# Substitutions in a minibinder against a Knr4/Smi1-like protein

The target is a Knr4/Smi1-like domain-containing protein from Bacillota.

Target sequence: MNSINELIKNSNCKTLKGVSEEVIRNAEEELKFKFDDDYKNFLKNFGVLSCGGNEIFGLGVEGYLNVIKITKEERILNPNILDNYIVIQDYNIEGILITLDQKGIVYEFRNGKNTKIYNSFNKFLENEILN

Starting binder sequence: SLKVLTPEKAEILASRFERLVEESGVTGKVSEEFKKNVRSIFGSFFTEEEVDEIIRITEKHPGDAARHVREYVMEKARQ

Predicted complex (target, then binder):
Amino acid sequence: MNSINELIKNSNCKTLKGVSEEVIRNAEEELKFKFDDDYKNFLKNFGVLSCGGNEIFGLGVEGYLNVIKITKEERILNPNILDNYIVIQDYNIEGILITLDQKGIVYEFRNGKNTKIYNSFNKFLENEILN
Amino acid sequence: SLKVLTPEKAEILASRFERLVEESGVTGKVSEEFKKNVRSIFGSFFTEEEVDEIIRITEKHPGDAARHVREYVMEKARQ
Repeated sequence: MNSINELIKNSNCKTLKGVSEEVIRNAEEELKFKFDDDYKNFLKNFGVLSCGGNEIFGLGVEGYLNVIKITKEERILNPNILDNYIVIQDYNIEGILITLDQKGIVYEFRNGKNTKIYNSFNKFLENEILN
Repeated sequence: SLKVLTPEKAEILASRFERLVEESGVTGKVSEEFKKNVRSIFGSFFTEEEVDEIIRITEKHPGDAARHVREYVMEKARQ
């Protein structure tokens, strides 16, 4: 079994430079959201990830790949339902989003409802992005 | 049913459309993939007929689609 970091490094995926703990803490404060260990590891080592047509939002970049910007926008577009979630991917299909909670559980958000799809961010990456 | 459109939401949607146009390089008739992406941006807030109108505006104004669509979307948010 390879670690998630090894799987990403051995992939054809594009990543950026990871970010500092201070950048992560500032993002958590701005979002009023505590990142789980799997996603925090991703931010520290890779920042963001682009793999084929899949883009995983994160830190260390401005614009639509920035998890702060996208999560704040989606909380505006979907009031009240996303306050305790962050948006880590947009499928670009009828407003379907991939969201993450503070326990690290991954959901599909559609039609105003979060439905659990993975128990962790790393399982989501392994099965949906790095396969 | 459609979500309520406010000026704040309309600005977000218009900015996403602007990015889509910049990445796609619209010069006339749009692809089916472009239409799918337009529906992804607007489909929760606009009727199918209104999304079709956004597509028509885009094709009518090559090189200036983002501005015209922004005007359309913002006007709808005032209603």

All structures and binding outcomes here are predictions from modeled complexes, not measurements.

## Helices 3 and 2 of the binder

The first variant carries D52E, which lengthens an acidic side chain in helix 3. Binder Asp52 has no consistent contact with the target. For this binder, D52E is predicted to be roughly binding-neutral. Glu52 also stays out of contact and keeps the same charge, so the target probably meets the same surface. The starting design remains the template, the best design so far and the one on which the next substitution is made.

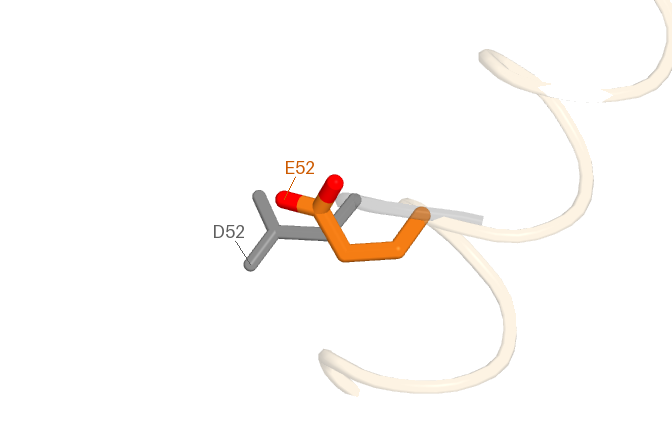
D52E, with the old side chain in gray and the new one in orange; target residues are blue in these close-ups, but none is near enough to appear here. Only one of the repeated predictions is pictured each time, with dashes for its possible hydrogen bonds; the text counts only contacts that most of the models share.

S40A removes a hydroxyl group in helix 2, where binder Ser40 grazes the target loop from Asn92 to Gly95. Checked in silico, the substitution looks like a wash. Ala40 rests against Asn92, and the serine's hold on the loop is apparently too light for the exchange to matter. The template keeps Ser40.

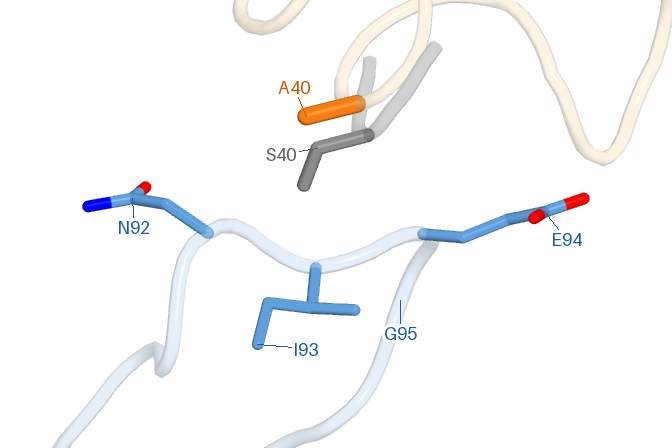
S40A beside target Asn92, Ile93, Glu94 and Gly95.

## Helix 1 of the binder

Binder Arg19 lies against target Tyr64 and forms a hydrogen bond with it. R19Y puts an aromatic ring in its place. The short version of the prediction: likely much worse binding. Tyr19 still contacts Tyr64, but the hydrogen bond is gone. A rigid, neutral ring may be a poor stand-in for arginine's long, flexible chain and charged tip.

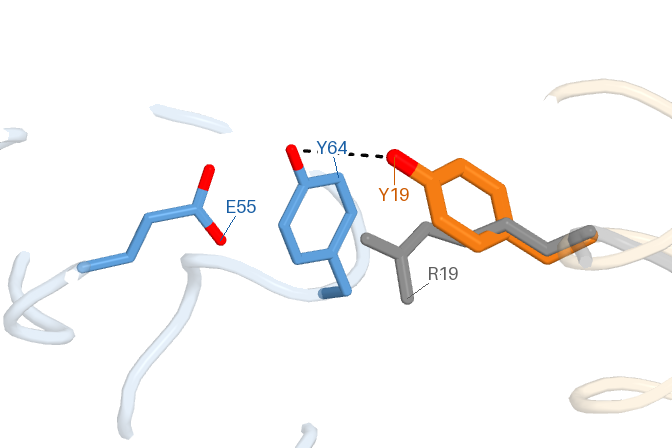
R19Y with target Glu55 and Tyr64.

R19K tests the same contact with Tyr64 using a side chain that keeps the positive charge. In modeled binding, this variant underperforms the template, though by less than the tyrosine variant does. Lys19 also lies against Tyr64 without a hydrogen bond. Together the two results suggest that a flexible, positive side chain helps, and that arginine's broad guanidinium group offers something that lysine's amine does not. Arg19 stays.

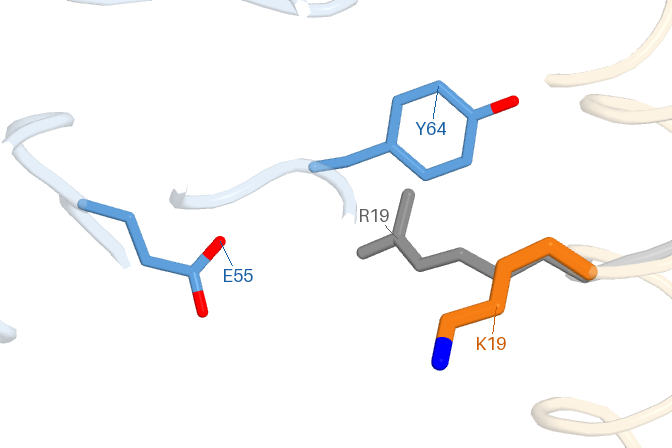
R19K with target Glu55 and Tyr64.

One helical turn away, binder Arg16 forms salt bridges with target Glu73 and Glu74. R16M substitutes a long but uncharged side chain. The variant is predicted to be a far worse binder than the template. It cannot be placed reliably on the target, so there are no new contacts to interpret. Methionine cannot pair with a carboxylate, and the likely lesson is that these glutamates need a positive partner.

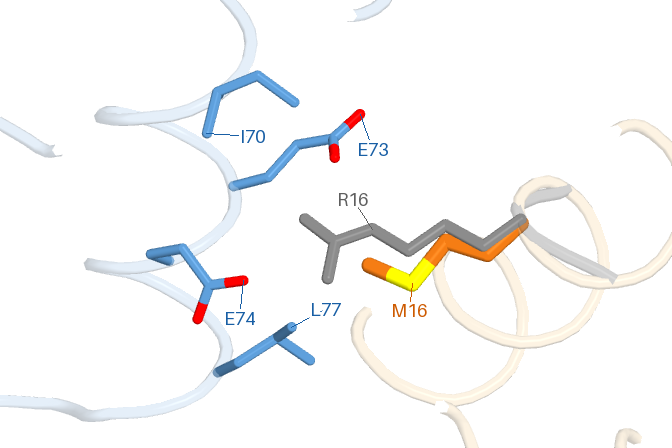
R16M, overlaid on the template's pose, with target Ile70, Glu73, Glu74 and Leu77.

I12T makes a hydrophobic residue smaller and more polar. Binder Ile12 nestles against Glu73, Ile76 and Leu77 on a target helix. With I12T engineered in, the target is expected to find the binder a much looser partner. Again, no dependable binding arrangement emerges. Threonine keeps isoleucine's branched shape but has less nonpolar surface, which probably leaves the target's hydrophobic patch poorly covered.

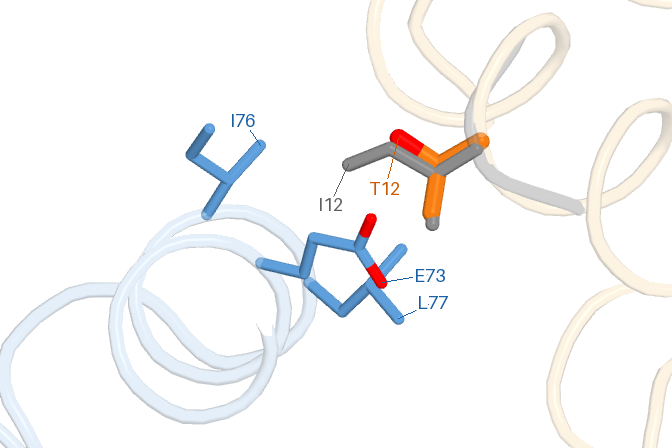
I12T, overlaid on the template's pose, with target Glu73, Ile76 and Leu77.

Binder Lys9 leans on the same Ile76 and Leu77, and K9A trims it to a methyl group. For this binder, K9A is predicted to help binding. Ala9 only brushes those residues, so added contact does not explain the gain. Removing a charged, flexible chain from beside a hydrophobic patch may lower the cost of binding, and alanine also favors helix formation. The K9A variant becomes the template.

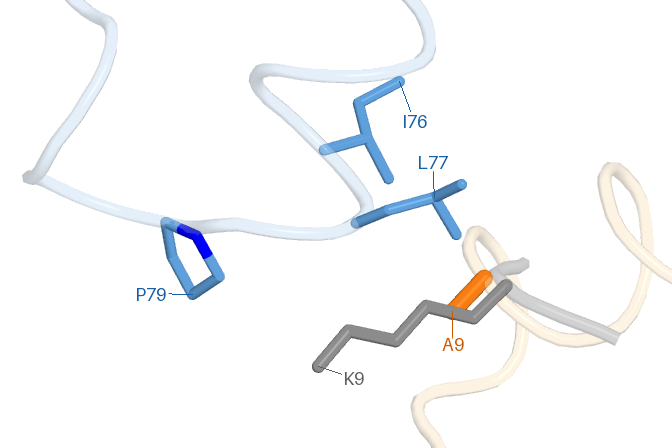
K9A with target Ile76, Leu77 and Pro79.

## Around target Leu77 and Asn78

Binder Lys3, in the N-terminal loop, makes a hydrogen bond to target Asn78. K3W replaces it with a large aromatic residue. In silico, this looks like a major downgrade in binding. Trp3 settles against target Pro79 and Ile81, and the bond to Asn78 disappears. The new hydrophobic contact evidently fails to compensate, which suggests that this position suits a slender hydrogen-bond donor.

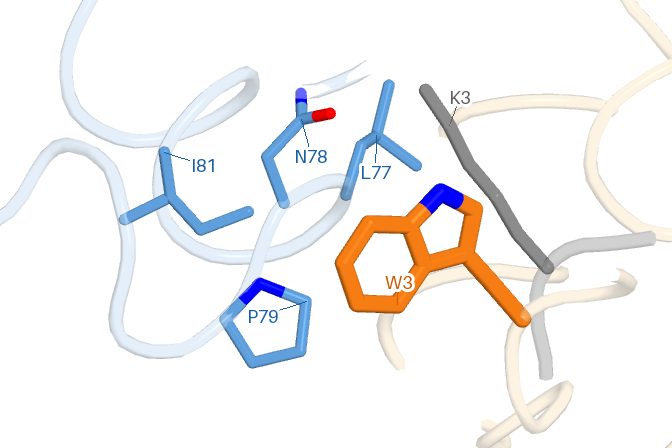
K3W with target Leu77, Asn78, Pro79 and Ile81.

F45P alters another binder loop, from which Phe45 reaches target Leu77. The computed verdict is likely much worse binding. Pro45 makes no lasting contact with the target, and the hydrogen bond from binder Lys3 to Asn78 is lost too. Proline lacks the reach of a phenyl ring and restricts the backbone, so it may both uncover Leu77 and distort the loop.

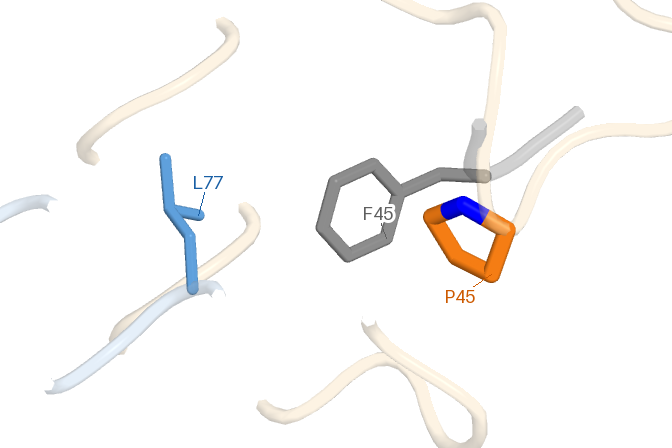
F45P beside target Leu77.

Binder Leu13 touches Leu77 from helix 1, and L13K introduces a charge there. The variant's predicted binding falls short of the template's. Lys13 still contacts Leu77, as the hydrocarbon part of a lysine can. Its charged end, however, is probably costly to accommodate in this nonpolar setting, and its shape differs from leucine's.

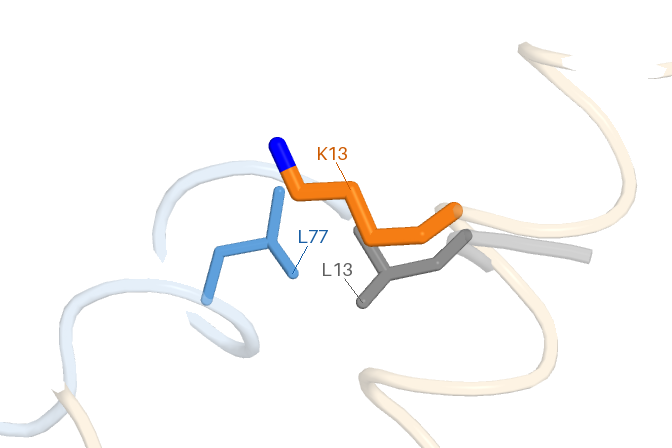
L13K beside target Leu77.

L13F keeps that neighbor of Leu77 hydrophobic but makes it larger. The variant is modeled as a far worse binder than the template. Phe13 maintains the contact, and binder Ser40 even gains a hydrogen bond to the backbone of target Asn92, so the contacts alone do not explain the drop. The ring may fit badly in a space suited to leucine. Taken with L13K, this suggests that shape matters here as well as hydrophobicity, and Leu13 is retained.

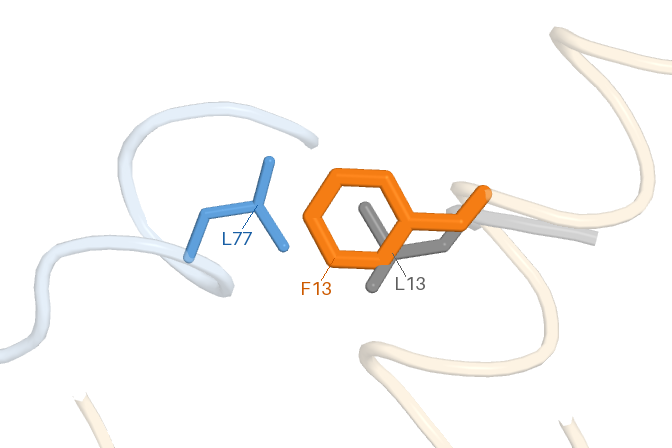
L13F beside target Leu77.

## Helix 2 and a binder loop

S40L places a larger, nonpolar residue where binder Ser40 skims target Asn92, Ile93 and Glu94. The target is expected to find this variant an essentially unchanged partner. Leu40 lies against Glu94, with no evident benefit. Since alanine is also neutral, the position appears tolerant in the designs tested so far. Serine stays.

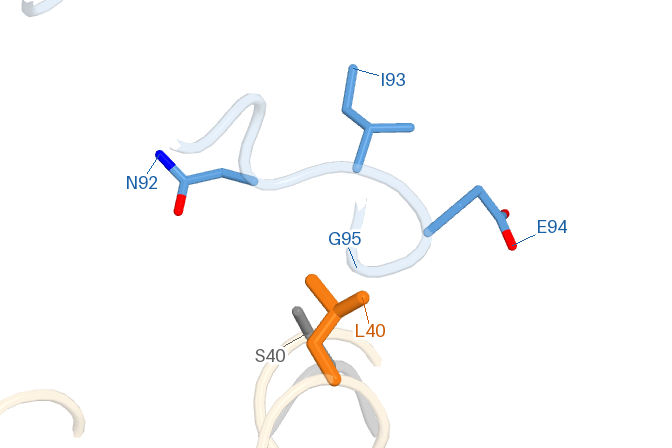
S40L with target Asn92, Ile93, Glu94 and Gly95.

A turn earlier in helix 2, binder Asn37 has no persistent target contact. N37R gives it a longer, positively charged side chain. For this binder, N37R is predicted to improve binding. Arg37 reaches target Asn92, while binder Ser40 now sits against Ile93 and forms hydrogen bonds to the backbone of Ile93 and Glu94. The arginine may help seat helix 2 on this loop, so that an unchanged neighbor contributes more. This variant, carrying both K9A and N37R, becomes the template.

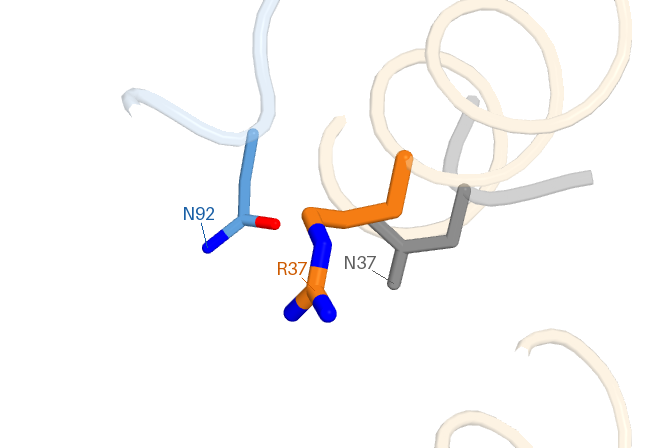
N37R beside target Asn92.

K29P puts proline into a binder loop, at a lysine that does not regularly touch the target. Checked computationally, it makes little difference to binding. Pro29 likewise stays clear of the interface. Unlike position 45, this site has no target contact to lose, and its loop seems to accept proline. The template keeps Lys29.

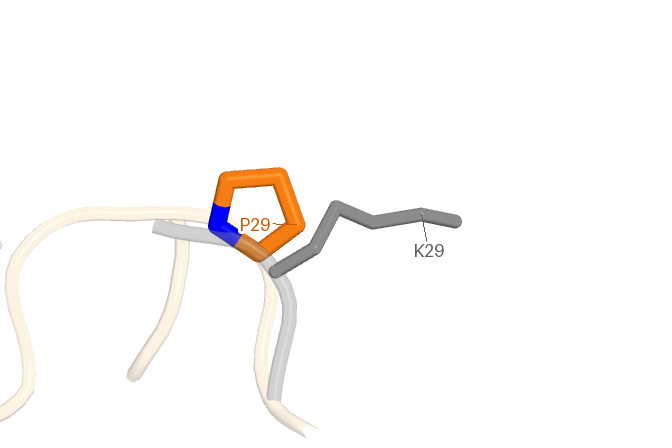
K29P, with no target residue near enough to be drawn.

## The Ile76 and Leu77 patch of the target

F45V exchanges the binder's phenyl ring beside Leu77 for a short, branched hydrophobic group. In brief, the prediction is worse binding. Val45 fails to hold a contact with the target, and binder Lys3 again loses its hydrogen bond to Asn78. Valine reproduces the losses seen with proline, which points to insufficient reach as a shared cause. It also hints that Phe45 helps position the binder for the Lys3 bond.

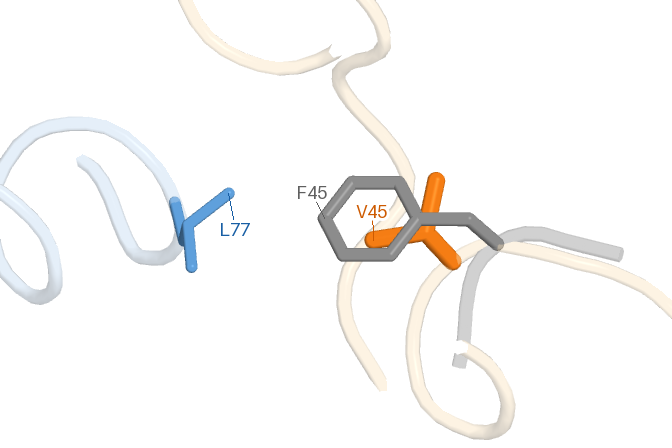
F45V beside target Leu77.

I12S places a small polar residue where binder Ile12 meets Glu73, Ile76 and Leu77. This variant's computed binding greatly underperforms the template's. As with threonine, the binder finds no trustworthy position on the target. The drop comes even with Ala9 and Arg37 present, supporting the inference that the interface depends on nonpolar bulk at position 12.

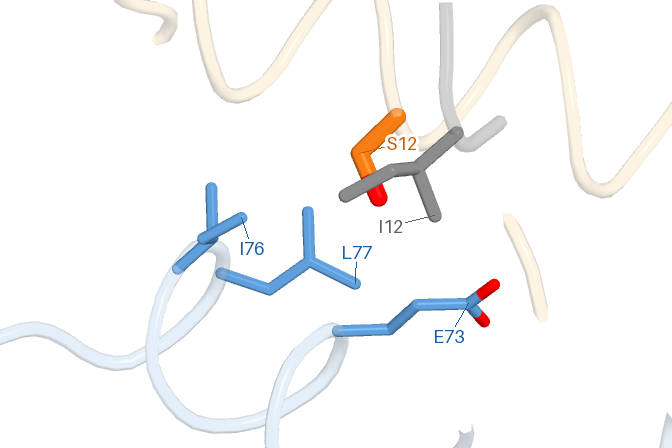
I12S, overlaid on the template's pose, with target Glu73, Ile76 and Leu77.

F45W enlarges the aromatic side chain that the binder presents to Leu77. The variant is predicted to be a worse binder than the template. Trp45 keeps the Leu77 contact and binder Ser40 gains a hydrogen bond to the backbone of Asn92, but binder Glu8 no longer rests against target Ile76. The larger ring may nudge the binder out of its preferred seating. With proline and valine apparently too short and tryptophan perhaps too bulky, Phe45 stays.

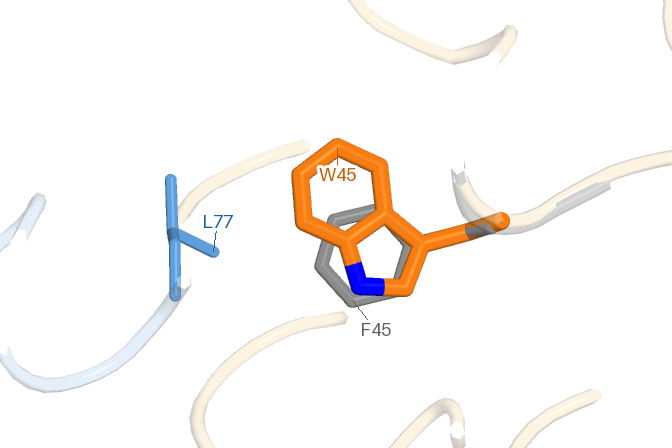
F45W beside target Leu77.

## What the target wants from a binder

The best design carries K9A and N37R. It is predicted to bind far better than the starting design, and its interface is modeled with confidence.

Final binder sequence: SLKVLTPEAAEILASRFERLVEESGVTGKVSEEFKKRVRSIFGSFFTEEEVDEIIRITEKHPGDAARHVREYVMEKARQ

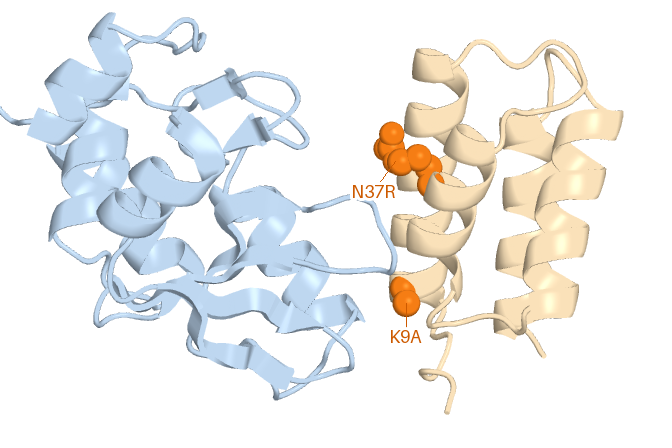
The final complex, with the target in pale blue, the binder in pale orange and the side chains that differ from the start as orange spheres.

The predictions favor closely fitted hydrophobic residues around target Ile76 and Leu77. Binder Ile12 contacts both, Leu13 and Phe45 meet Leu77, and Glu8, whose role is untested, lies against Ile76. Small polar residues at 12, a charge or an aromatic ring at 13, and smaller or larger replacements at 45 are all disfavored. Beside this patch, at position 9, alanine is preferred to lysine.

Around that hydrophobic center, the models favor long, positively charged side chains on the binder. Arg16 pairs with target Glu73 and Glu74, and Lys3 hydrogen-bonds to Asn78; the hydrophobic replacements tried at these positions bring large predicted losses. Facing Tyr64, Arg19 is preferred to lysine or tyrosine. It contacts Tyr64 without a hydrogen bond in the final model, so that bond may not be its whole contribution.

At the target loop from Asn92 to Gly95, the predictions favor binder Arg37 against Asn92. Ser40 finishes with hydrogen bonds to the backbone of Ile93, Glu94 and Gly95. Its tolerance of alanine and leucine is seen only before Arg37 arrives, so it should not be assumed in the final design. Away from the interface, the substitutions at 29 and 52 leave predicted binding about the same.